A phenylalanine on a loop of the bacterial flavin prenyltransferase UbiX offers a binder a broad aromatic surface to pack against. The surrounding site includes a hydrophobic stretch of helix and loops bearing charged side chains. The binder is a helical protein of 65 residues.

Target sequence: MENKLIVGVSGASGTIYALNLLNKLAKLNIQIDLVISTGAKEVIAHELKKEINLEKLASRVYDNKNLGAAIASGSYLARGMVIAPCSSSSLAKIAHGISDNLLTRAASVCLKENRPLILLIREAPYSRPMLKNMLEAKEAGAIIMPASPSFYNNPENIDDLISSVTERILDLLKIKNKSAKRWRDHD

Starting binder sequence: SEAIRRKAQYTRELLKYYLRYKKEFEEAGGEDYNQAEINFDIAKMWLEDAMEELAYLIREELARQ

Folding the sequences together gives this model.
Amino acid sequence: MENKLIVGVSGASGTIYALNLLNKLAKLNIQIDLVISTGAKEVIAHELKKEINLEKLASRVYDNKNLGAAIASGSYLARGMVIAPCSSSSLAKIAHGISDNLLTRAASVCLKENRPLILLIREAPYSRPMLKNMLEAKEAGAIIMPASPSFYNNPENIDDLISSVTERILDLLKIKNKSAKRWRDHD
Amino acid sequence: SEAIRRKAQYTRELLKYYLRYKKEFEEAGGEDYNQAEINFDIAKMWLEDAMEELAYLIREELARQ
Repeated sequence: MENKLIVGVSGASGTIYALNLLNKLAKLNIQIDLVISTGAKEVIAHELKKEINLEKLASRVYDNKNLGAAIASGSYLARGMVIAPCSSSSLAKIAHGISDNLLTRAASVCLKENRPLILLIREAPYSRPMLKNMLEAKEAGAIIMPASPSFYNNPENIDDLISSVTERILDLLKIKNKSAKRWRDHD
Repeated sequence: SEAIRRKAQYTRELLKYYLRYKKEFEEAGGEDYNQAEINFDIAKMWLEDAMEELAYLIREELARQ
């Protein structure tokens, strides 16, 4: 398995999932290739503490306008890609093969190369076009993952609930995190 | 229906978190204020999404009857 993971952050509510995921990955010594869309920068400024800078958690940061970046090429080997959160517009582009920025281009490369692509989609209600785009992206090989916390691990606070989502992302990528609360911990 | 029951229980758990973090935000001051606001906003986001889905499921059930 390559020790490089592409992380995209697009313009949807739930940038706390990006923060939590990036912190976990940084502690696991995984190379993080980060792309933040313009829309995501506005949401981050609204949702997260002012002093938070997601770019400082990454190994490399790419400009979303730079279609010549390494992650735009299939010859750049990565373990896969996570888009957290995945905006409805990014989903639509990915579903229809539109790669007009680096985030969607890197996602298209992952699908072409049969590398895991996880799209963290904020929940319901979904419009009919949204449902169609989710189906199309899934049929193209993406993993559609709802941004819904779970209560199976007996969460005690907000961070535990956020972690219930981001730990599932790590599991789907087959990345071990020994500190995680997991289904097995209730044995 | 079973889908409605499951979503209602899930929403009830999120309501507990919403009420807890709403109280913490209302009582917060000084250094705790910004983090308490963020926590409340997250809990609110989760509850609102769950309530919208529950309402959707109920409307779908009534439309079939």

All structures and effects on binding described here are a model's predictions, plausible but unmeasured.

In the starting design, the first current lead, binder helix 1 gathers Y10, E13, L14 and Y17 around that phenylalanine, target F151. Helix 2 sets W46 against target P149, I158, L161 and I162, and pairs D49 with target R122. Mutations always refer to the binder, and target residues are marked as such.

## Round 1: A43F

The model predicts greatly impaired binding for A43F. The original alanine, on helix 2, only grazes target I158, and with phenylalanine the binder has no reliable placement. A likely reading is that the gap is too narrow for a ring. The starting design remains the current lead.

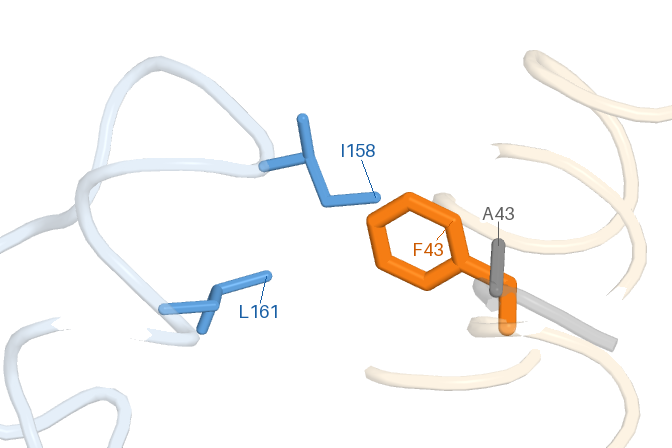
A43F beside target I158 and L161, with the old side chain in gray, the new one in orange and target residues in blue. In every panel, a dashed line is a polar contact in that particular model; a bond that most other predictions lack is treated as absent in the text.

## Round 2: Y17F/N34E/A43T/E52H

Built from the current lead, the Y17F/N34E/A43T/E52H variant is predicted to be the stronger binder. On helix 1, F17 gives up tyrosine's hydrogen bond to the target P155 backbone, but keeps its packing on target F151, N157 and L161 and extends it to target P155 and E156.

On helix 2, E34 reaches a loop that asparagine did not engage, lying against target K49 and hydrogen bonding to the target K50 backbone, despite the like charge of target E51 nearby. T43 rests on target I158, suggesting room for a small enlargement where phenylalanine was too much. Position 52 shifts from target P125 to A124. Elsewhere, binder M45 gains contact with target S13 and G14, and binder D49 adds packing on target R122. No single mutation can be credited, and all four enter the current lead.

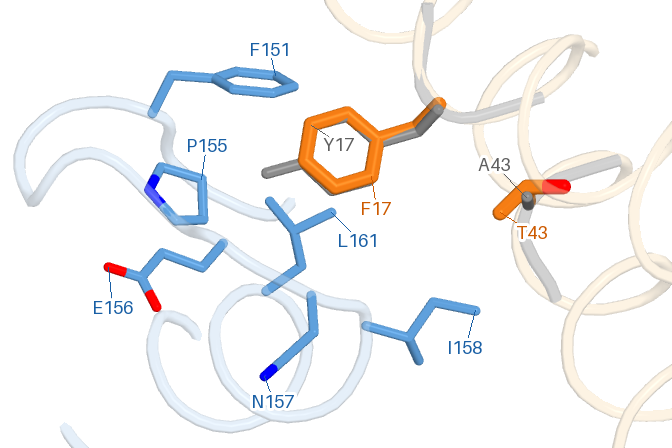
Y17F and A43T with target F151, P155, E156, N157, I158 and L161.

## Round 3: L14R/E53D/R59A

As far as predicted binding goes, L14R/E53D/R59A is strongly detrimental. In the current lead, L14 on helix 1 lies against target F151, while on helix 2 E53 only brushes target A124 and R59 makes no lasting contact. The variant yields no trustworthy complex. A charge in the nonpolar cluster around target F151 is a plausible cause, though it is not isolated. The set is discarded.

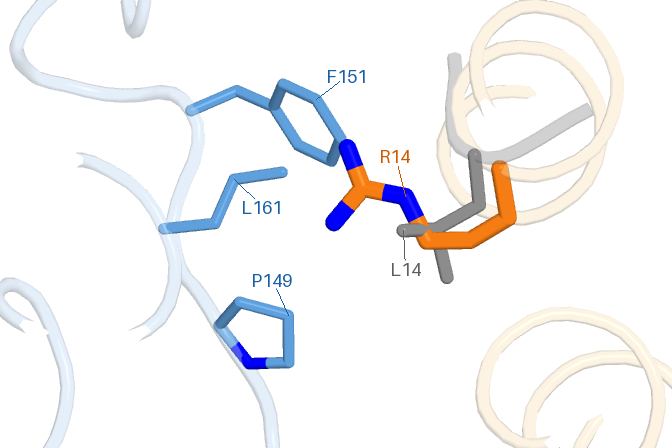
L14R, laid onto the earlier design's pose, with target P149, F151 and L161.

## Round 4: A50V

The model returns essentially unaltered binding for A50V. Neither alanine nor valine at this helix 2 position touches the target consistently, so the added methyl groups seem to have little to gain or disturb. The current lead keeps alanine.

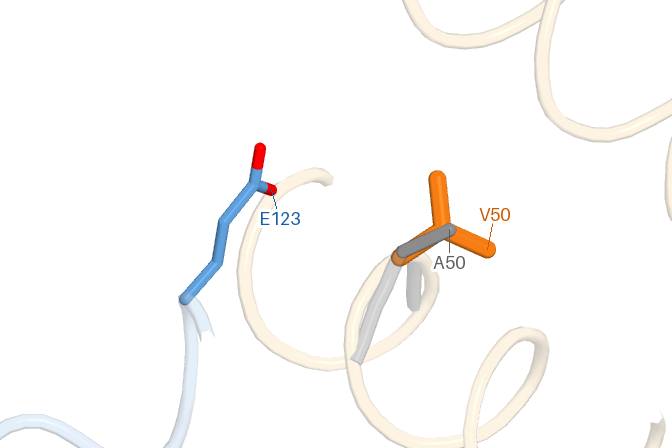
A50V with target E123.

## Round 5: F17M

The F17M variant is predicted to be a far weaker binder than the current lead. F17 spans target F151, L161 and the target loop from P155 to N157, whereas the methionine variant cannot be placed with confidence. Methionine is hydrophobic too, so the flat, rigid shape of the ring probably matters. F17 stays.

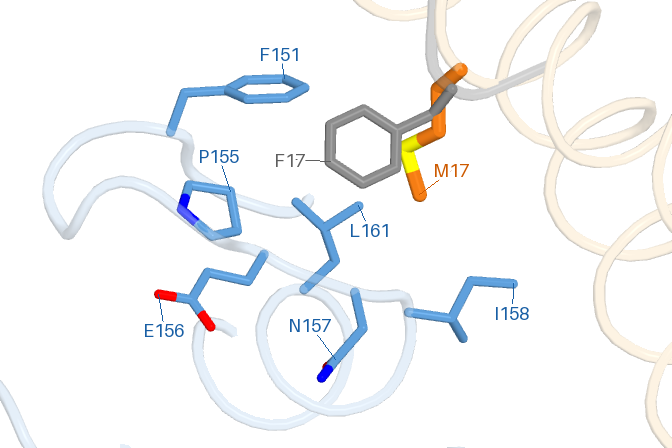
F17M, superposed on the earlier design's pose, among target F151, P155 to I158, and L161.

## Round 6: Q9W/E13Q/E48S

For binding the target, Q9W/E13Q/E48S is computed to be beneficial. Q9 on helix 1 has no stable contact, but W9 joins the group around target F151. Q13 touches that ring as glutamate did, without the charge. Position 48 on helix 2 stays out of contact, and binder D49 loses its packing on target R122 while keeping the salt bridge. The new aromatic contact is an appealing explanation, although the changes in charge may contribute. All three mutations join the current lead.

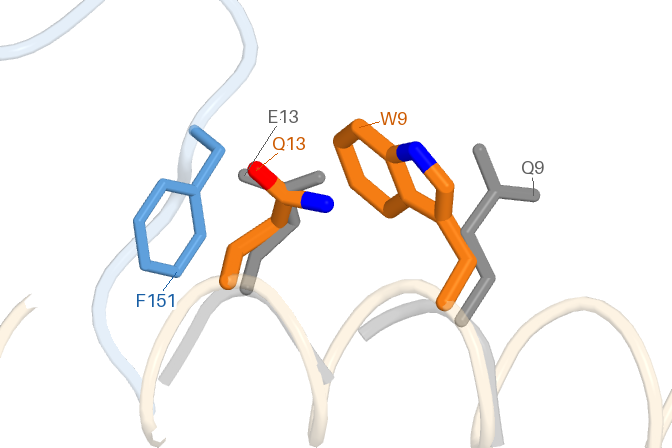
E13Q and Q9W around target F151.

## Round 7: F17R/D49E/H52R

Modelling F17R/D49E/H52R gives severely impaired binding. No dependable complex emerges, so only the old contacts can guide interpretation. F17R puts a charge where a ring covered hydrophobic surface, D49E lengthens the salt-bridge partner of target R122, and H52R replaces a ring that by now rests on target P125. Round 5 suggests that losing F17 could be enough by itself. None is kept.

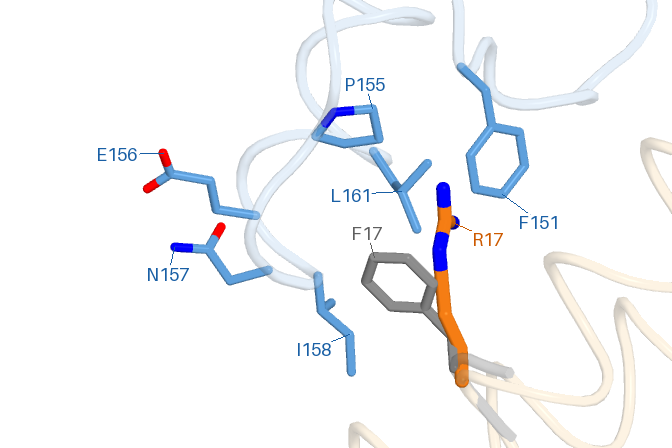
F17R, laid onto the earlier design's pose, with target F151, P155 to I158, and L161.

## Round 8: Q13Y/L14F/E34D/I38L

Made from the current lead, Q13Y/L14F/E34D/I38L is expected to bind much more weakly. Y13 still meets target F151. The larger F14 additionally reaches target P149, while binder Y10 loses both its packing and its backbone hydrogen bond there, as though displaced. On helix 2, the shorter D34 lets go of target K49 and K50, and L38 adds target E47 to its contacts with target L48 and K49. The lost hydrogen bonds may outweigh the extra packing. The current lead is unchanged.

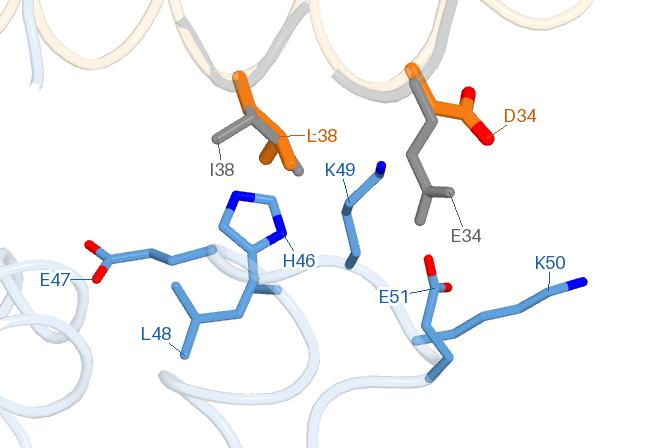
I38L and E34D along target residues H46 to E51.

## Round 9: M45F

Where predicted binding is concerned, M45F is detrimental. M45 on helix 2 lies across target S13, G14 and R122, and phenylalanine keeps the serine and arginine but loses the glycine. A flexible chain presumably follows this loop more closely than a rigid ring can. Methionine is retained.

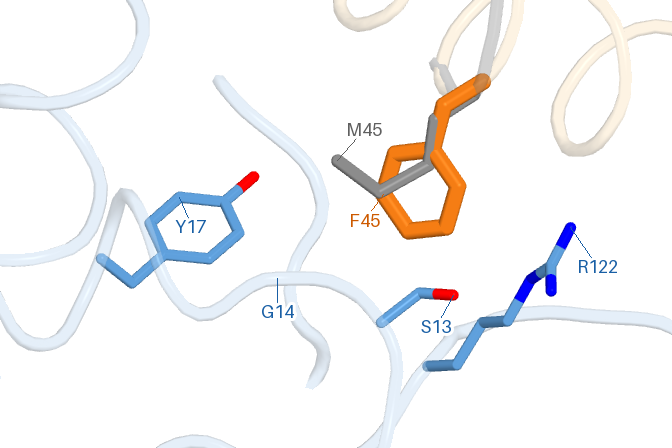
M45F with target S13, G14, Y17 and R122.

## Round 10: Y10L/F17L/W46R/E53Q

The computed result for Y10L/F17L/W46R/E53Q is greatly impaired binding. The binder finds no convincing position after losing three aromatic side chains. Y10 had hydrogen bonded to the target P149 backbone, F17 had covered target F151 and L161, and W46 had filled the hydrophobic patch while hydrogen bonding to target Y17. Arginine is a poor chemical match for that patch. E53Q removes a negative charge now close to target E123, but any benefit is hidden. The set is dropped.

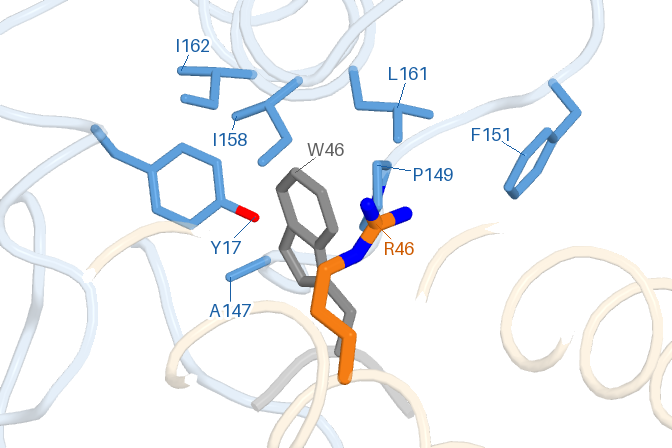
W46R, superposed on the earlier design's pose, with target Y17, P149, I158, L161 and I162.

## Round 11: Y21W/N39D/D49V/H52I

The Y21W/N39D/D49V/H52I variant is modelled as much the weaker binder beside the current lead. W21 on helix 1 and D39 on helix 2 both preserve contact with target I158, and I52 touches target A124 as well as P125. V49 packs against target R122 and A124 but cannot form the salt bridge. Losing that charge pair is a likely cost, as is setting aspartate against an isoleucine. Nothing is carried forward.

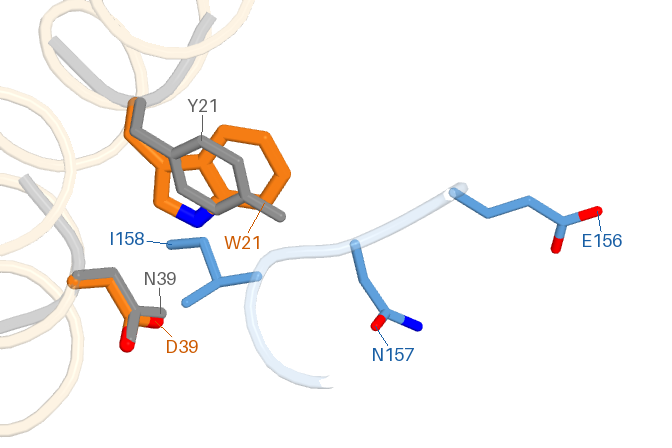
Y21W and N39D near target E156, N157 and I158.

## Round 12: Y10L/N39F/W46F

In terms of modelled binding, Y10L/N39F/W46F is highly detrimental. L10 keeps target F151 but loses target P149, having no hydroxyl to offer its backbone. F46 holds target P149 and L161, yet loses target I158 and I162 and lacks the indole NH that bonded to target Y17. F39 stays on target I158, while binder M45 moves from target S13 and G14 to target Y17. Positions 10 and 46 appear to benefit from combining a ring with a hydrogen-bond donor, though their effects are not separated. The current lead stands.

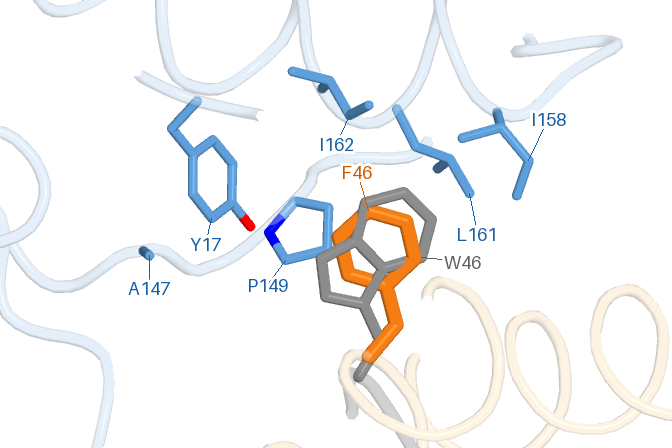
W46F with target Y17, A147, P149, I158, L161 and I162.

## Round 13: K7R/E34M/I42R

The model predicts sharply impaired binding for K7R/E34M/I42R. R7 on helix 1 loses lysine's salt bridge to target E123, and M34 releases target K49 and K50. On helix 2, position 42 trades nonpolar packing on target I16 and I158 for a hydrogen bond to target S13 and a salt bridge to target E47, close to the positive target R122. Binder I38 shifts from target K49 toward E47, and binder M45 loses target G14. The new polar bonds apparently cannot repay these losses, and the variant is set aside.

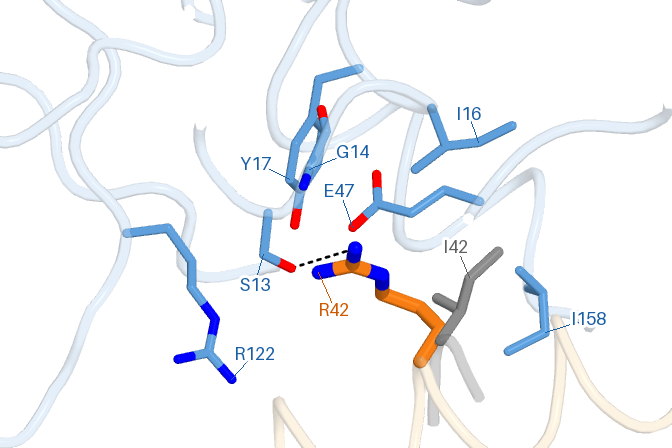
I42R among target S13, I16, E47, R122 and I158.

## Round 14: E53M

Built from the current lead, the E53M variant is the stronger binder in the prediction. E53 on helix 2 holds a negative charge near target E123. Methionine instead lies along target E123, A124 and P125, while binder D49 regains packing on target R122 and binder Y56 meets target P125. This mutation is tested alone and so earns the credit, probably for both relieving repulsion and adding nonpolar contact. It becomes part of the current lead.

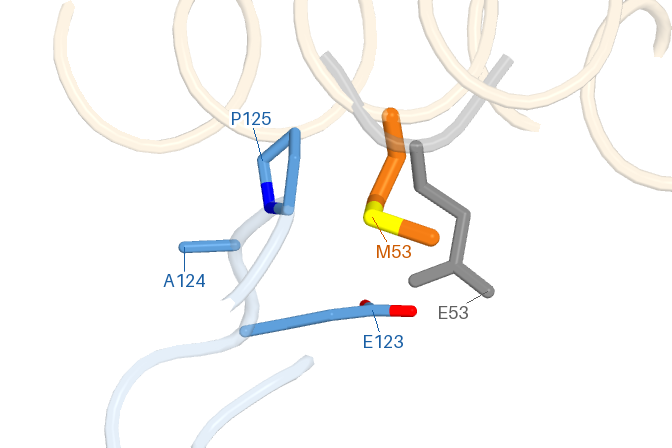
E53M beside target E123, A124 and P125.

## Round 15: L14W

As far as computed binding goes, L14W is strongly detrimental. Leucine touches only target F151, and tryptophan adds target P149 and L161. However, binder Y10 loses its hydrogen bond and packing at target P149, and binder M45 loses target S13. The same loss at Y10 accompanies L14F in round 8, suggesting that a ring at position 14 crowds out its neighbour. L14 stays.

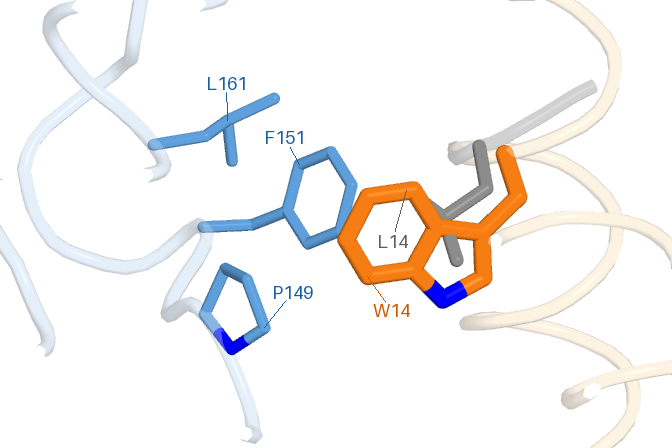
L14W with target P149, F151 and L161.

## Round 16: L14Y/Y21M/I42M/D49K

Modelling L14Y/Y21M/I42M/D49K indicates severely impaired binding. With no credible arrangement of the complex, the cause remains open. L14Y again puts a ring beside binder Y10, Y21M removes a hydrogen bond to the target I158 backbone, and I42M changes the side chain resting on target I16. D49K turns attraction to target R122 into likely repulsion. All four are rejected.

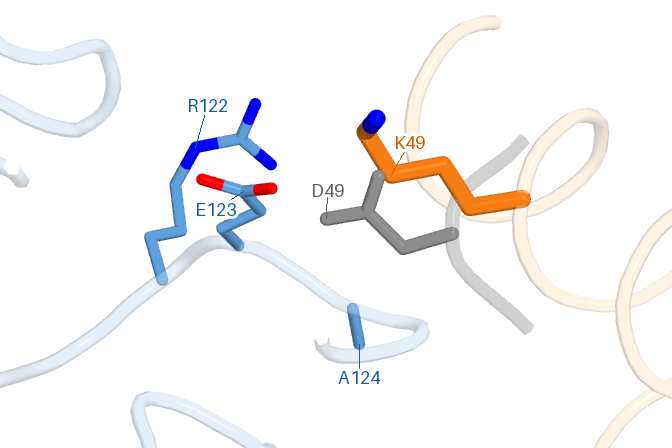
D49K, laid onto the earlier design's pose, with target R122, E123 and A124.

## Round 17: F17M/R20Y/E34W/H52W

The F17M/R20Y/E34W/H52W variant is predicted to bind far more weakly than the current lead. Unlike in round 5, a complex with M17 can be modelled: it keeps target F151 and L161 but leaves target P155 to N157. Y20 on helix 1 loses arginine's hydrogen bond to the target E156 backbone, and binder Y21 loses its bond to target I158. W34 makes no lasting contact, and although W52 remains on target P125, binder M53 loses target A124 and P125. The interface seems to loosen along both helices, and the current lead is retained.

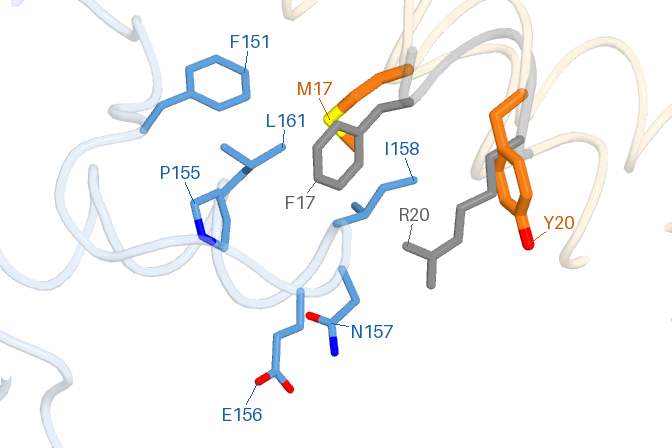
F17M and R20Y with target F151, P155 to I158, and L161.

## What the target favors

The best design is the current lead from round 14, carrying Q9W/E13Q/Y17F/N34E/A43T/E48S/E52H/E53M. It is predicted to bind far better than the starting design, and its interface is modelled with confidence.

Final binder sequence: SEAIRRKAWYTRQLLKFYLRYKKEFEEAGGEDYEQAEINFDITKMWLSDAMHMLAYLIREELARQ

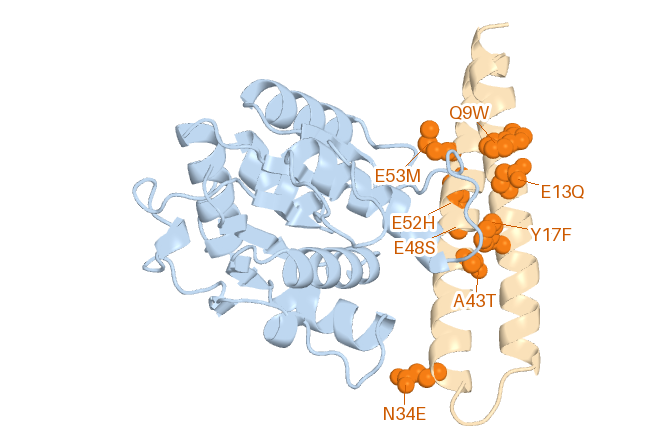
The final complex, with the target in pale blue, the binder in pale orange and side chains that differ from the start as orange spheres.

On helix 1, the predictions favor an aromatic cluster around target F151, made of W9, Y10 and especially F17, with the smaller leucine at position 14. Binder Y10, R20 and Y21 supply hydrogen bonds to the target backbone, and binder K7 pairs with target E123.

On helix 2, they favor tryptophan at 46 for the hydrophobic patch and target Y17, supported by isoleucine at 42, a small residue at 43 and flexible methionine at 45. Glutamate at 34 reaches the target K50 backbone, aspartate at 49 pairs with target R122, and methionine at 53 covers target E123 to P125. Many of these preferences are inferred from grouped mutations, and the clearest evidence comes from single changes at 14, 17, 43, 45 and 53.

The predictions argue against rings at 14, 43 and 45, loss of the ring at 17, and an acid at 53. Less directly, they disfavor charges in the hydrophobic contacts and loss of the salt bridge at 49. Added bulk looks least promising where it costs a neighbour an existing hydrogen bond.